# A nanobody against a bacterial regulator of ribonuclease activity B domain-containing protein

The starting design is a nanobody that lays CDR3 across the target's strands and neighbouring helices, with CDR1, CDR2 and some framework completing the contact. All structures and binding outcomes here are computed predictions, not measurements. Numbering is sequential along each chain, with no antibody scheme.

Target: MEFPNDADGDALKRMAQSGFDFTKESDVDFNIDFDHWPVSEAEYKYIKGLYPDCKFYESEGNGYACFQMRGLVTYKFVTSIQKMVSDEVRKVGGICESWGVLQG

Starting nanobody: QVQLQESGGGLVQAGGSLRLSCAASGSISLILKAGWYRQAPGKQRELLASITSDGKTNYADSVKDRFTISRDNAKNTVYLQINSLKPEDTAVYYCNSLVRDAIASRGDYWGQGTQVTVSS

Backbone model:
């Protein structure tokens, strides 16, 4: 498979080399990191309103939110979702720059 | 895997300055967010400064006018310039980096710490 030479393309190349089946839908984790922590109650509710099933994780005064979207794992899917989510969460200091099919 | 190597600590007289460095190596696609923390004996580890992938910085009020965090993406290195040092700044300084690895996965890494000792 041919993928762009960027961080998302490189991830997809490694998945292809490991035998990942791109023809089946997967649950894909998308992570939202924040420029501050903890998030306020209002910011928490804002994120939960957008992604009701998201889960918040915390360690050592830092944290992130993670939600899943189901789809075919393509370059367009992962990059479009990261951009759309980042545009929506930027107003509360969030950014979506990582994803995974298996939580690691 | 990812490893963080801190450097630049040491003994310095009050009023002096140090530049701490945190170099990341290993299977790194992007440093998503980096931070500097410190811990003095018997105290809780405190966040001093953080910097996001797009360069947005945040500082603890206690160090806001004296410390500056920066990053060099080409070197996968994050810096903390610490100026006008006081004996109260004596602590072990830790870097923390949130990293996107080669398979887009999120990982949270810590260095082993570098001692900063400020003499009066």

In CDR3, R100 forms a salt bridge with target D8 and R106 with target D33, while A104 pairs backbone to backbone with target W99. In CDR2, S53 hydrogen-bonds to target E97, and D54 and K56 pair with target R90 and D35. K33 of CDR1 hydrogen-bonds to target N62 and the F34 backbone, and framework R45 and W110 meet target E60. Each variant changes the running best and is compared with it.

1. S53G, R100E and A102S: a much worse predicted binder. No reliable pose emerges. Previously, S53 bonded to target E97, A102 rested on target R14, and R100 tied together target D8, Q82 and the E97 backbone. Glutamate at 100 would face D8 with a like charge, a plausible cause, though the three changes cannot be separated.

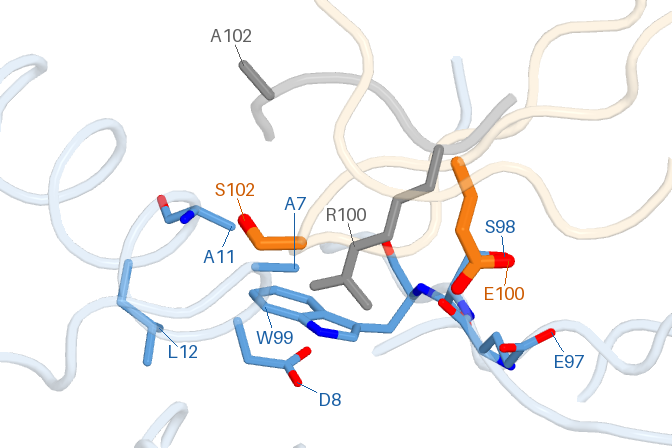
R100E and A102S laid onto the earlier pose near target D8, E97 and W99, with old side chains gray, new ones orange and target residues blue. These views use one predicted model apiece and draw its polar contacts as dashes; the description keeps to bonds found in a majority of the models.

2. When R106S is introduced into the running best, predicted binding is greatly weakened. The CDR3 arginine lay against target N31 and Y64 and paired with D33. Serine has neither that reach nor that charge, which probably explains why the nanobody no longer docks convincingly.

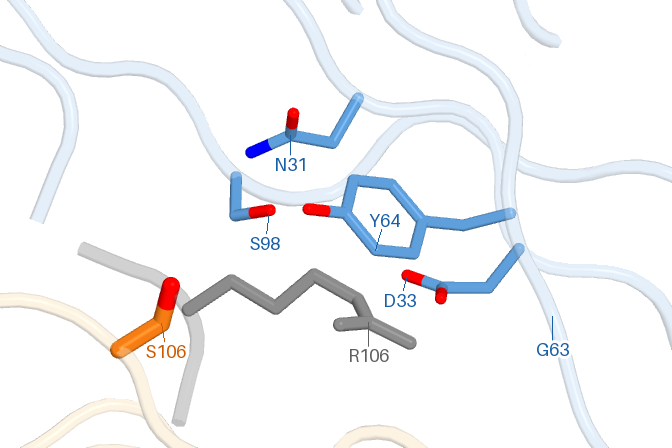
R106S laid onto the earlier pose, beside target N31, D33 and Y64.

3. The likely effect of S29F, I103Y and R106N is that binding gets much weaker. S29 in CDR1 only grazed target A7, and I103 in CDR3 lay on target R14. There is no dependable new pose to inspect. Losing R106 and its salt bridge could be enough, so we learn little about the two aromatics.

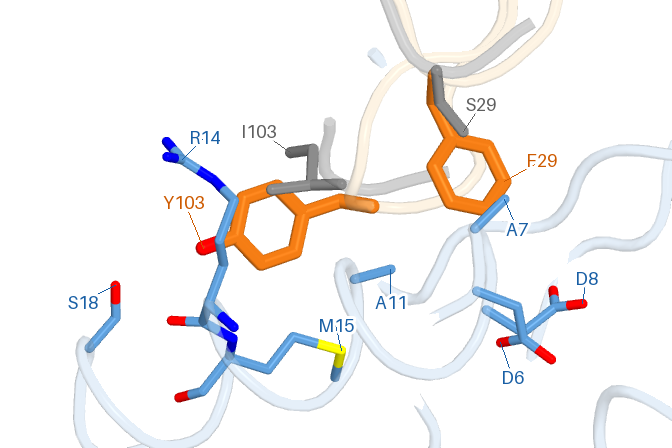
S29F and I103Y laid onto the earlier pose, near target A7, R14 and M15.

4. The model says S105L greatly strengthens the interface, and it becomes the running best. The CDR3 serine brushed target W99; leucine brushes W99 and G100, and framework Y37 now rests against target G61. Such modest contacts do not explain so large a gain.

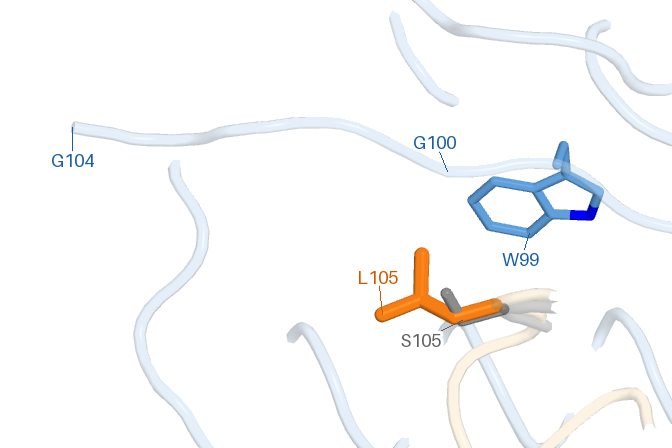
S105L beside target W99 and G100.

5. Variant S53R behaves in the prediction as a severely compromised binder. The serine hydrogen-bonded to target E97, and arginine might seem a natural partner for that carboxylate, yet no credible pose results. Perhaps a short donor suits this part of CDR2 better than a long, flexible cation.

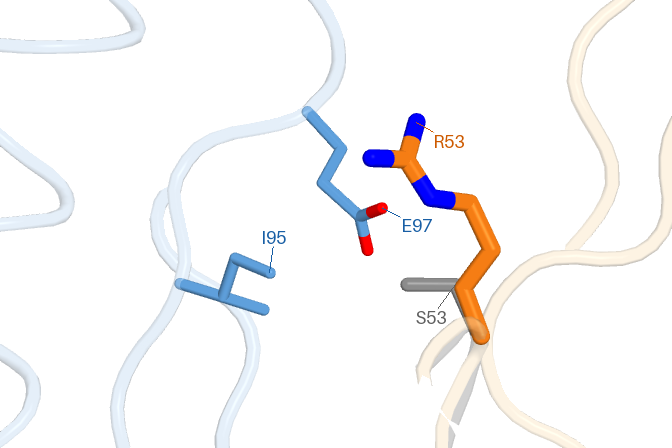
S53R laid onto the earlier pose, beside target I95 and E97.

6. Consider S29P. Relative to the running best, predicted affinity is sharply lowered, and the docking becomes uncertain. The serine hardly reached target A7, so lost contact is a poor explanation. Proline restricts the backbone and removes an amide hydrogen, which may distort CDR1.

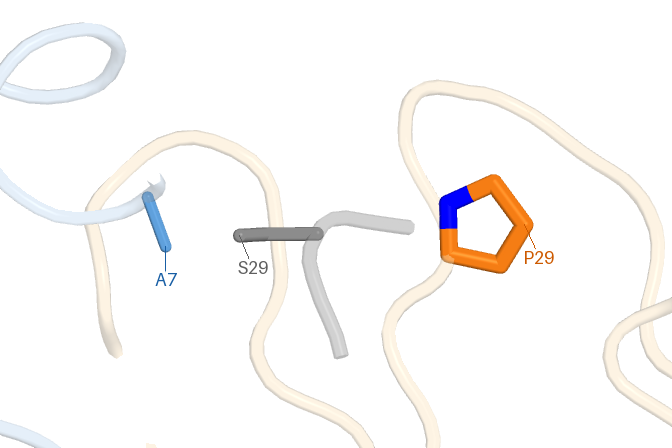
S29P laid onto the earlier pose, near target A7.

7. L98V: a much better predicted binder, and the new running best. Both side chains sit against target N62. With valine, binder D108 gains a hydrogen bond to N62, while binder K33 stops packing on target D35. The shorter, branched residue may let the base of CDR3 settle closer to the target loop.

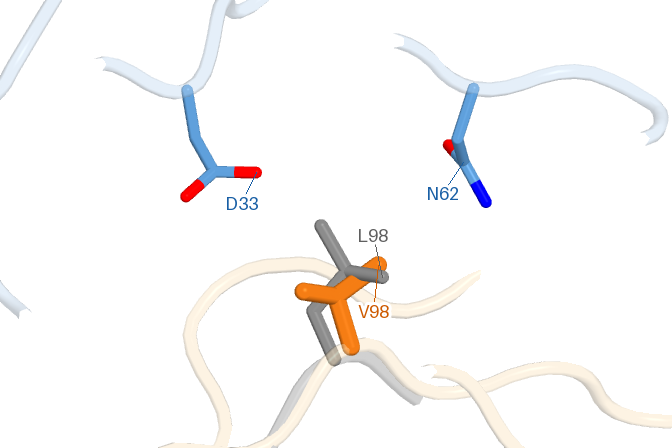
L98V beside target D33 and N62.

8. When N58R is introduced, predicted binding is left essentially unchanged. The CDR2 asparagine hydrogen-bonded to the backbone of target D35. Arginine keeps that bond, adds a salt bridge to D35 and leans on target H36. Binder K56 already pairs with D35, so another cation may add little. The change is not kept.

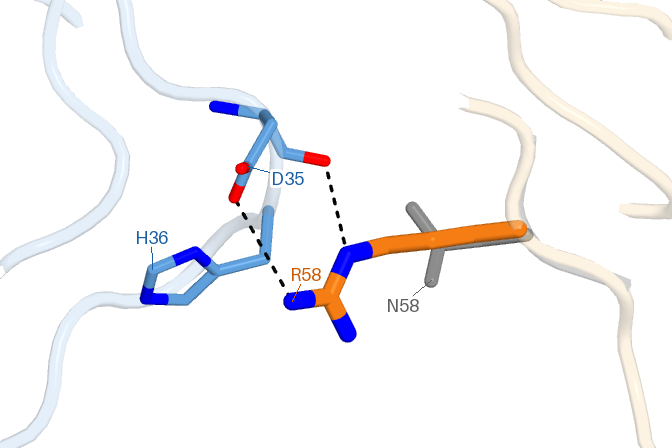
N58R beside target D35 and H36.

9. The likely effect of D54E, N58R and I103F is that binding gets stronger, and all three are carried forward. In the preceding design, D54 only just reached target R90; the longer glutamate forms a salt bridge with it and lies on target I95. R58 trades the backbone bond to target D35 for a salt bridge and contact with H36. F103 covers target M15 as well as R14, a surface whose long side chains suit an aromatic ring. N58R was neutral alone, which points toward the other two without telling them apart.

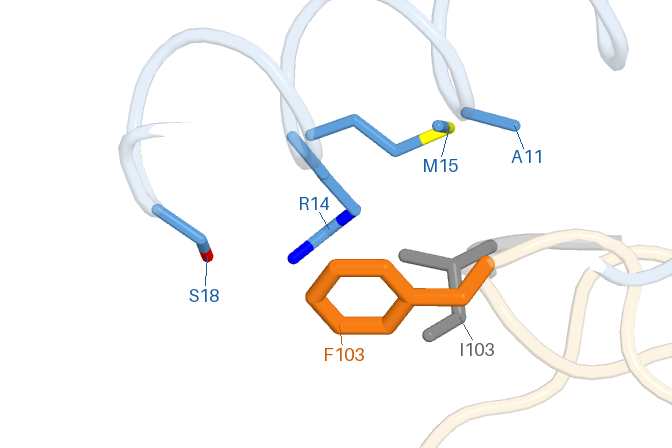
I103F beside target R14, M15 and S18.

10. The model says S53R, R58N and A102P greatly weaken the interface. This time R53 does form a salt bridge with target E97, N58 returns to the target D35 backbone, and P102 rests on target R14 as alanine did. Elsewhere, binder R45, V98 and D108 lose their contacts with target E60, N62 and S59, respectively. One new ion pair apparently does not make up for loosening around that loop.

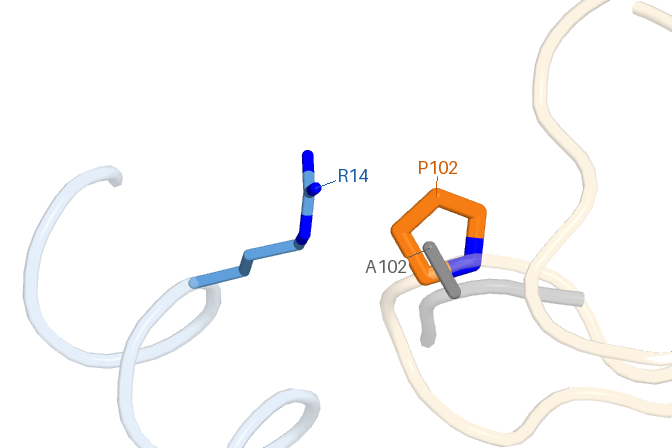
A102P beside target R14.

11. Variant L32H, R58H and A104F behaves as a badly compromised binder in the prediction, with no trustworthy pose. L32 lay on target E97, R58 paired with target D35, and A104 sat backbone to backbone with target W99. A bulky ring could disturb that close pairing, but either histidine may contribute too.

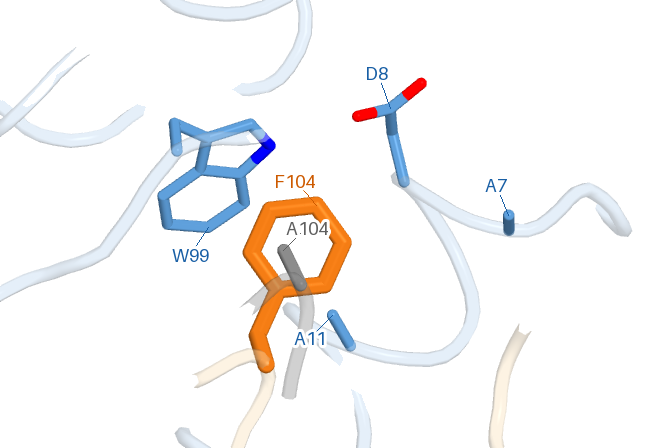
A104F near target A7, A11 and W99.

12. Consider S53R, E54A and K56R. Predicted affinity is lowered relative to the running best. R53 again pairs with target E97, and R56 keeps the salt bridge to target D35 but loses lysine's packing. A54 gives up both target R90 and I95, a plausible cost. The drop is milder than with S53R alone in an earlier background, so that arginine's effect may depend on its neighbours.

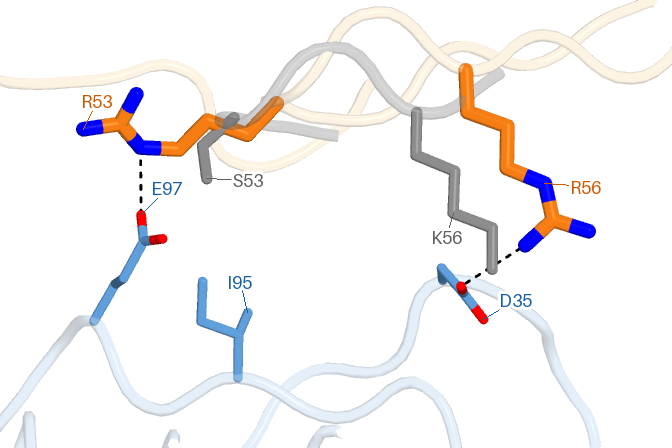
S53R and K56R beside target D35, I95 and E97.

13. R106I: a much worse predicted binder, lacking a settled pose. The arginine lay across target N31, D33 and Y64, with its charge on D33. Isoleucine offers hydrophobic bulk but is shorter and uncharged, so packing alone seems insufficient here.

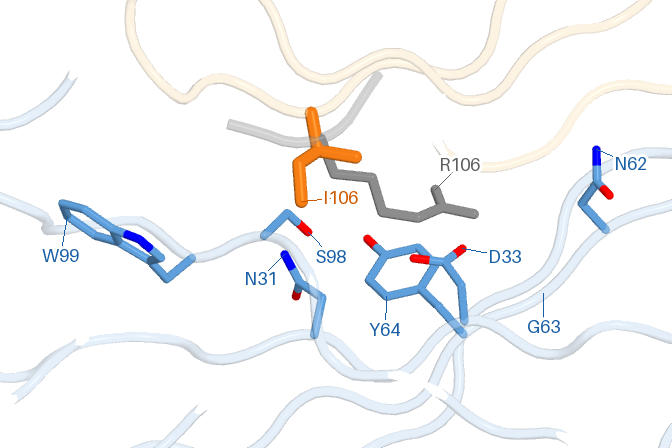
R106I laid onto the earlier pose, beside target N31, D33 and Y64.

14. When S29L, S53N and N96Q are introduced, predicted binding is greatly weakened. L29 packs on target A11 where serine skimmed A7, and N53 keeps a hydrogen bond to target E97. In CDR3, however, Q96 loses the asparagine's bond to target N62. Binder Y37 gains a bond to the target G61 backbone, but binder V98 leaves target N62, F103 leaves target R14, and R100 loses its bond to the target A7 backbone. The scattered losses suggest that CDR3 has shifted, though no single change can be blamed.

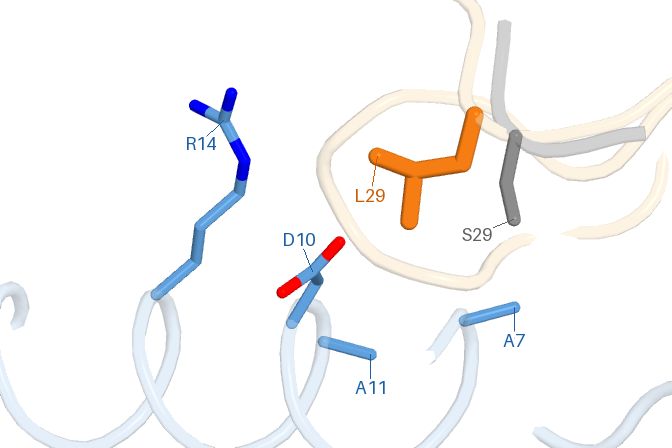
S29L beside target A7, A11 and R14.

15. The likely effect of S53A, F103A and R106Y is that binding gets much weaker, and no firm pose is found. The alanines remove the hydroxyl that met target E97 and the ring that covered target R14 and M15. Tyrosine cannot form a salt bridge with target D33. Any of these losses could contribute.

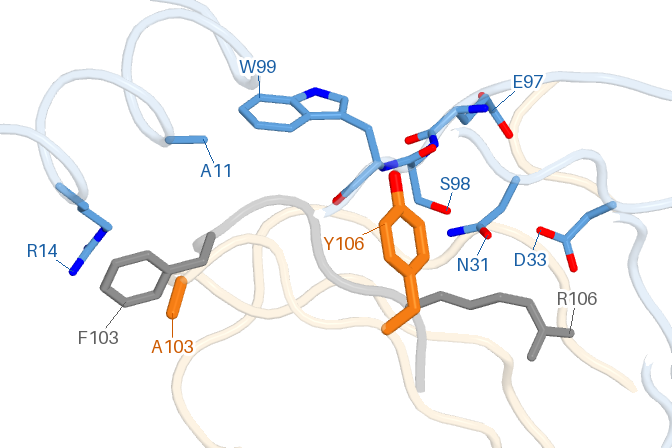
R106Y and F103A laid onto the earlier pose, near target R14, N31 and D33.

16. The model says S50P, S53D and F103S greatly weaken the interface. D53 replaces a hydrogen bond with a negative charge beside target E97, and S103 leaves target M15 and scarcely meets R14. In CDR2, P50 packs on target D35 and H36 where serine only brushed D35, but binder K56 loses D35, and binder N96 loses its bond to target N62. CDR1 gains packing on target A7, D33 and S98, apparently too little to offset the repulsion and lost contacts.

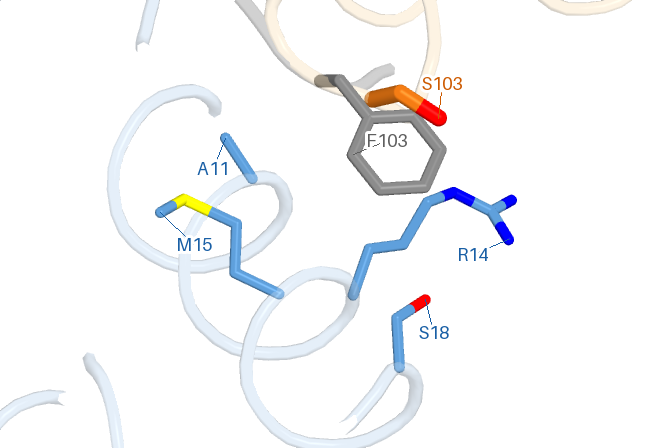
F103S beside target R14 and M15.

17. Variant L105S behaves in the prediction as a binder equivalent to the running best, which keeps its leucine. Either residue only skims target W99 and G100. Undoing a change that once brought a large gain now costs little, perhaps because the later changes hold the pose without it.

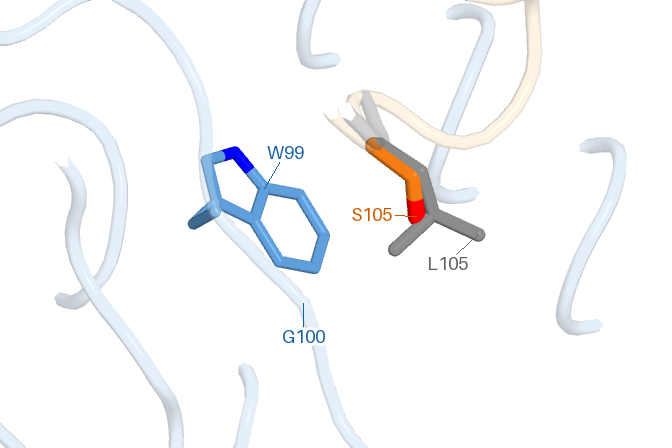
L105S beside target W99 and G100.

The overall best is variant 9, carrying D54E, N58R, L98V, I103F and S105L. It has a confidently modelled interface and is predicted to bind far better than the start.

Final nanobody: QVQLQESGGGLVQAGGSLRLSCAASGSISLILKAGWYRQAPGKQRELLASITSEGKTRYADSVKDRFTISRDNAKNTVYLQINSLKPEDTAVYYCNSVVRDAFALRGDYWGQGTQVTVSS

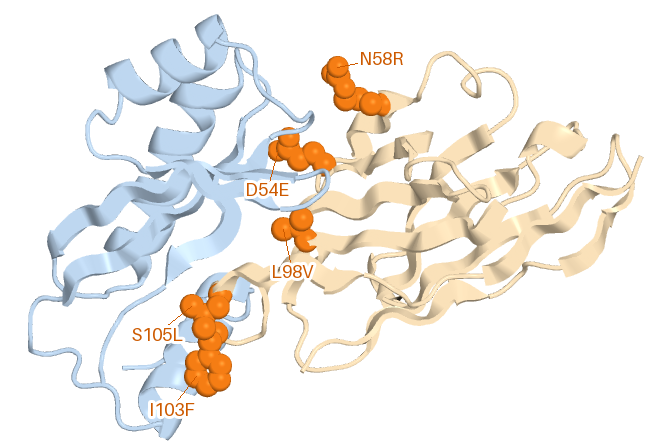
The final complex, with the target pale blue, the binder pale orange and side chains that differ from the start as orange spheres.

The predictions favor a binder that meets this target's acidic residues with well-placed cations and hydrogen-bond donors. The clearest case is arginine at binder 106, facing target D33, where neither serine nor isoleucine substitutes. They also favor serine at 53 beside target E97: every variant changing it does worse, although only arginine is tried alone. Binder R100 against target D8, K56 against target D35 and A104 against target W99 are retained on less direct evidence, since they change only in combination.

Around target N62, the predictions favor compact valine at binder 98, with N96 and D108 supplying hydrogen bonds. Glutamate at 54, reaching target R90, and phenylalanine at 103, covering target R14 and M15, are favored as part of a joint change. Binder 58 appears to accept asparagine or arginine, and 105 serine or leucine once the other changes are present.

The predictions argue against proline at binder 29 and, more tentatively, against acids facing target D8 or E97 and bulk at binder 104. A new salt bridge is not in itself a predicted gain, so each change should be judged by what happens across the whole interface.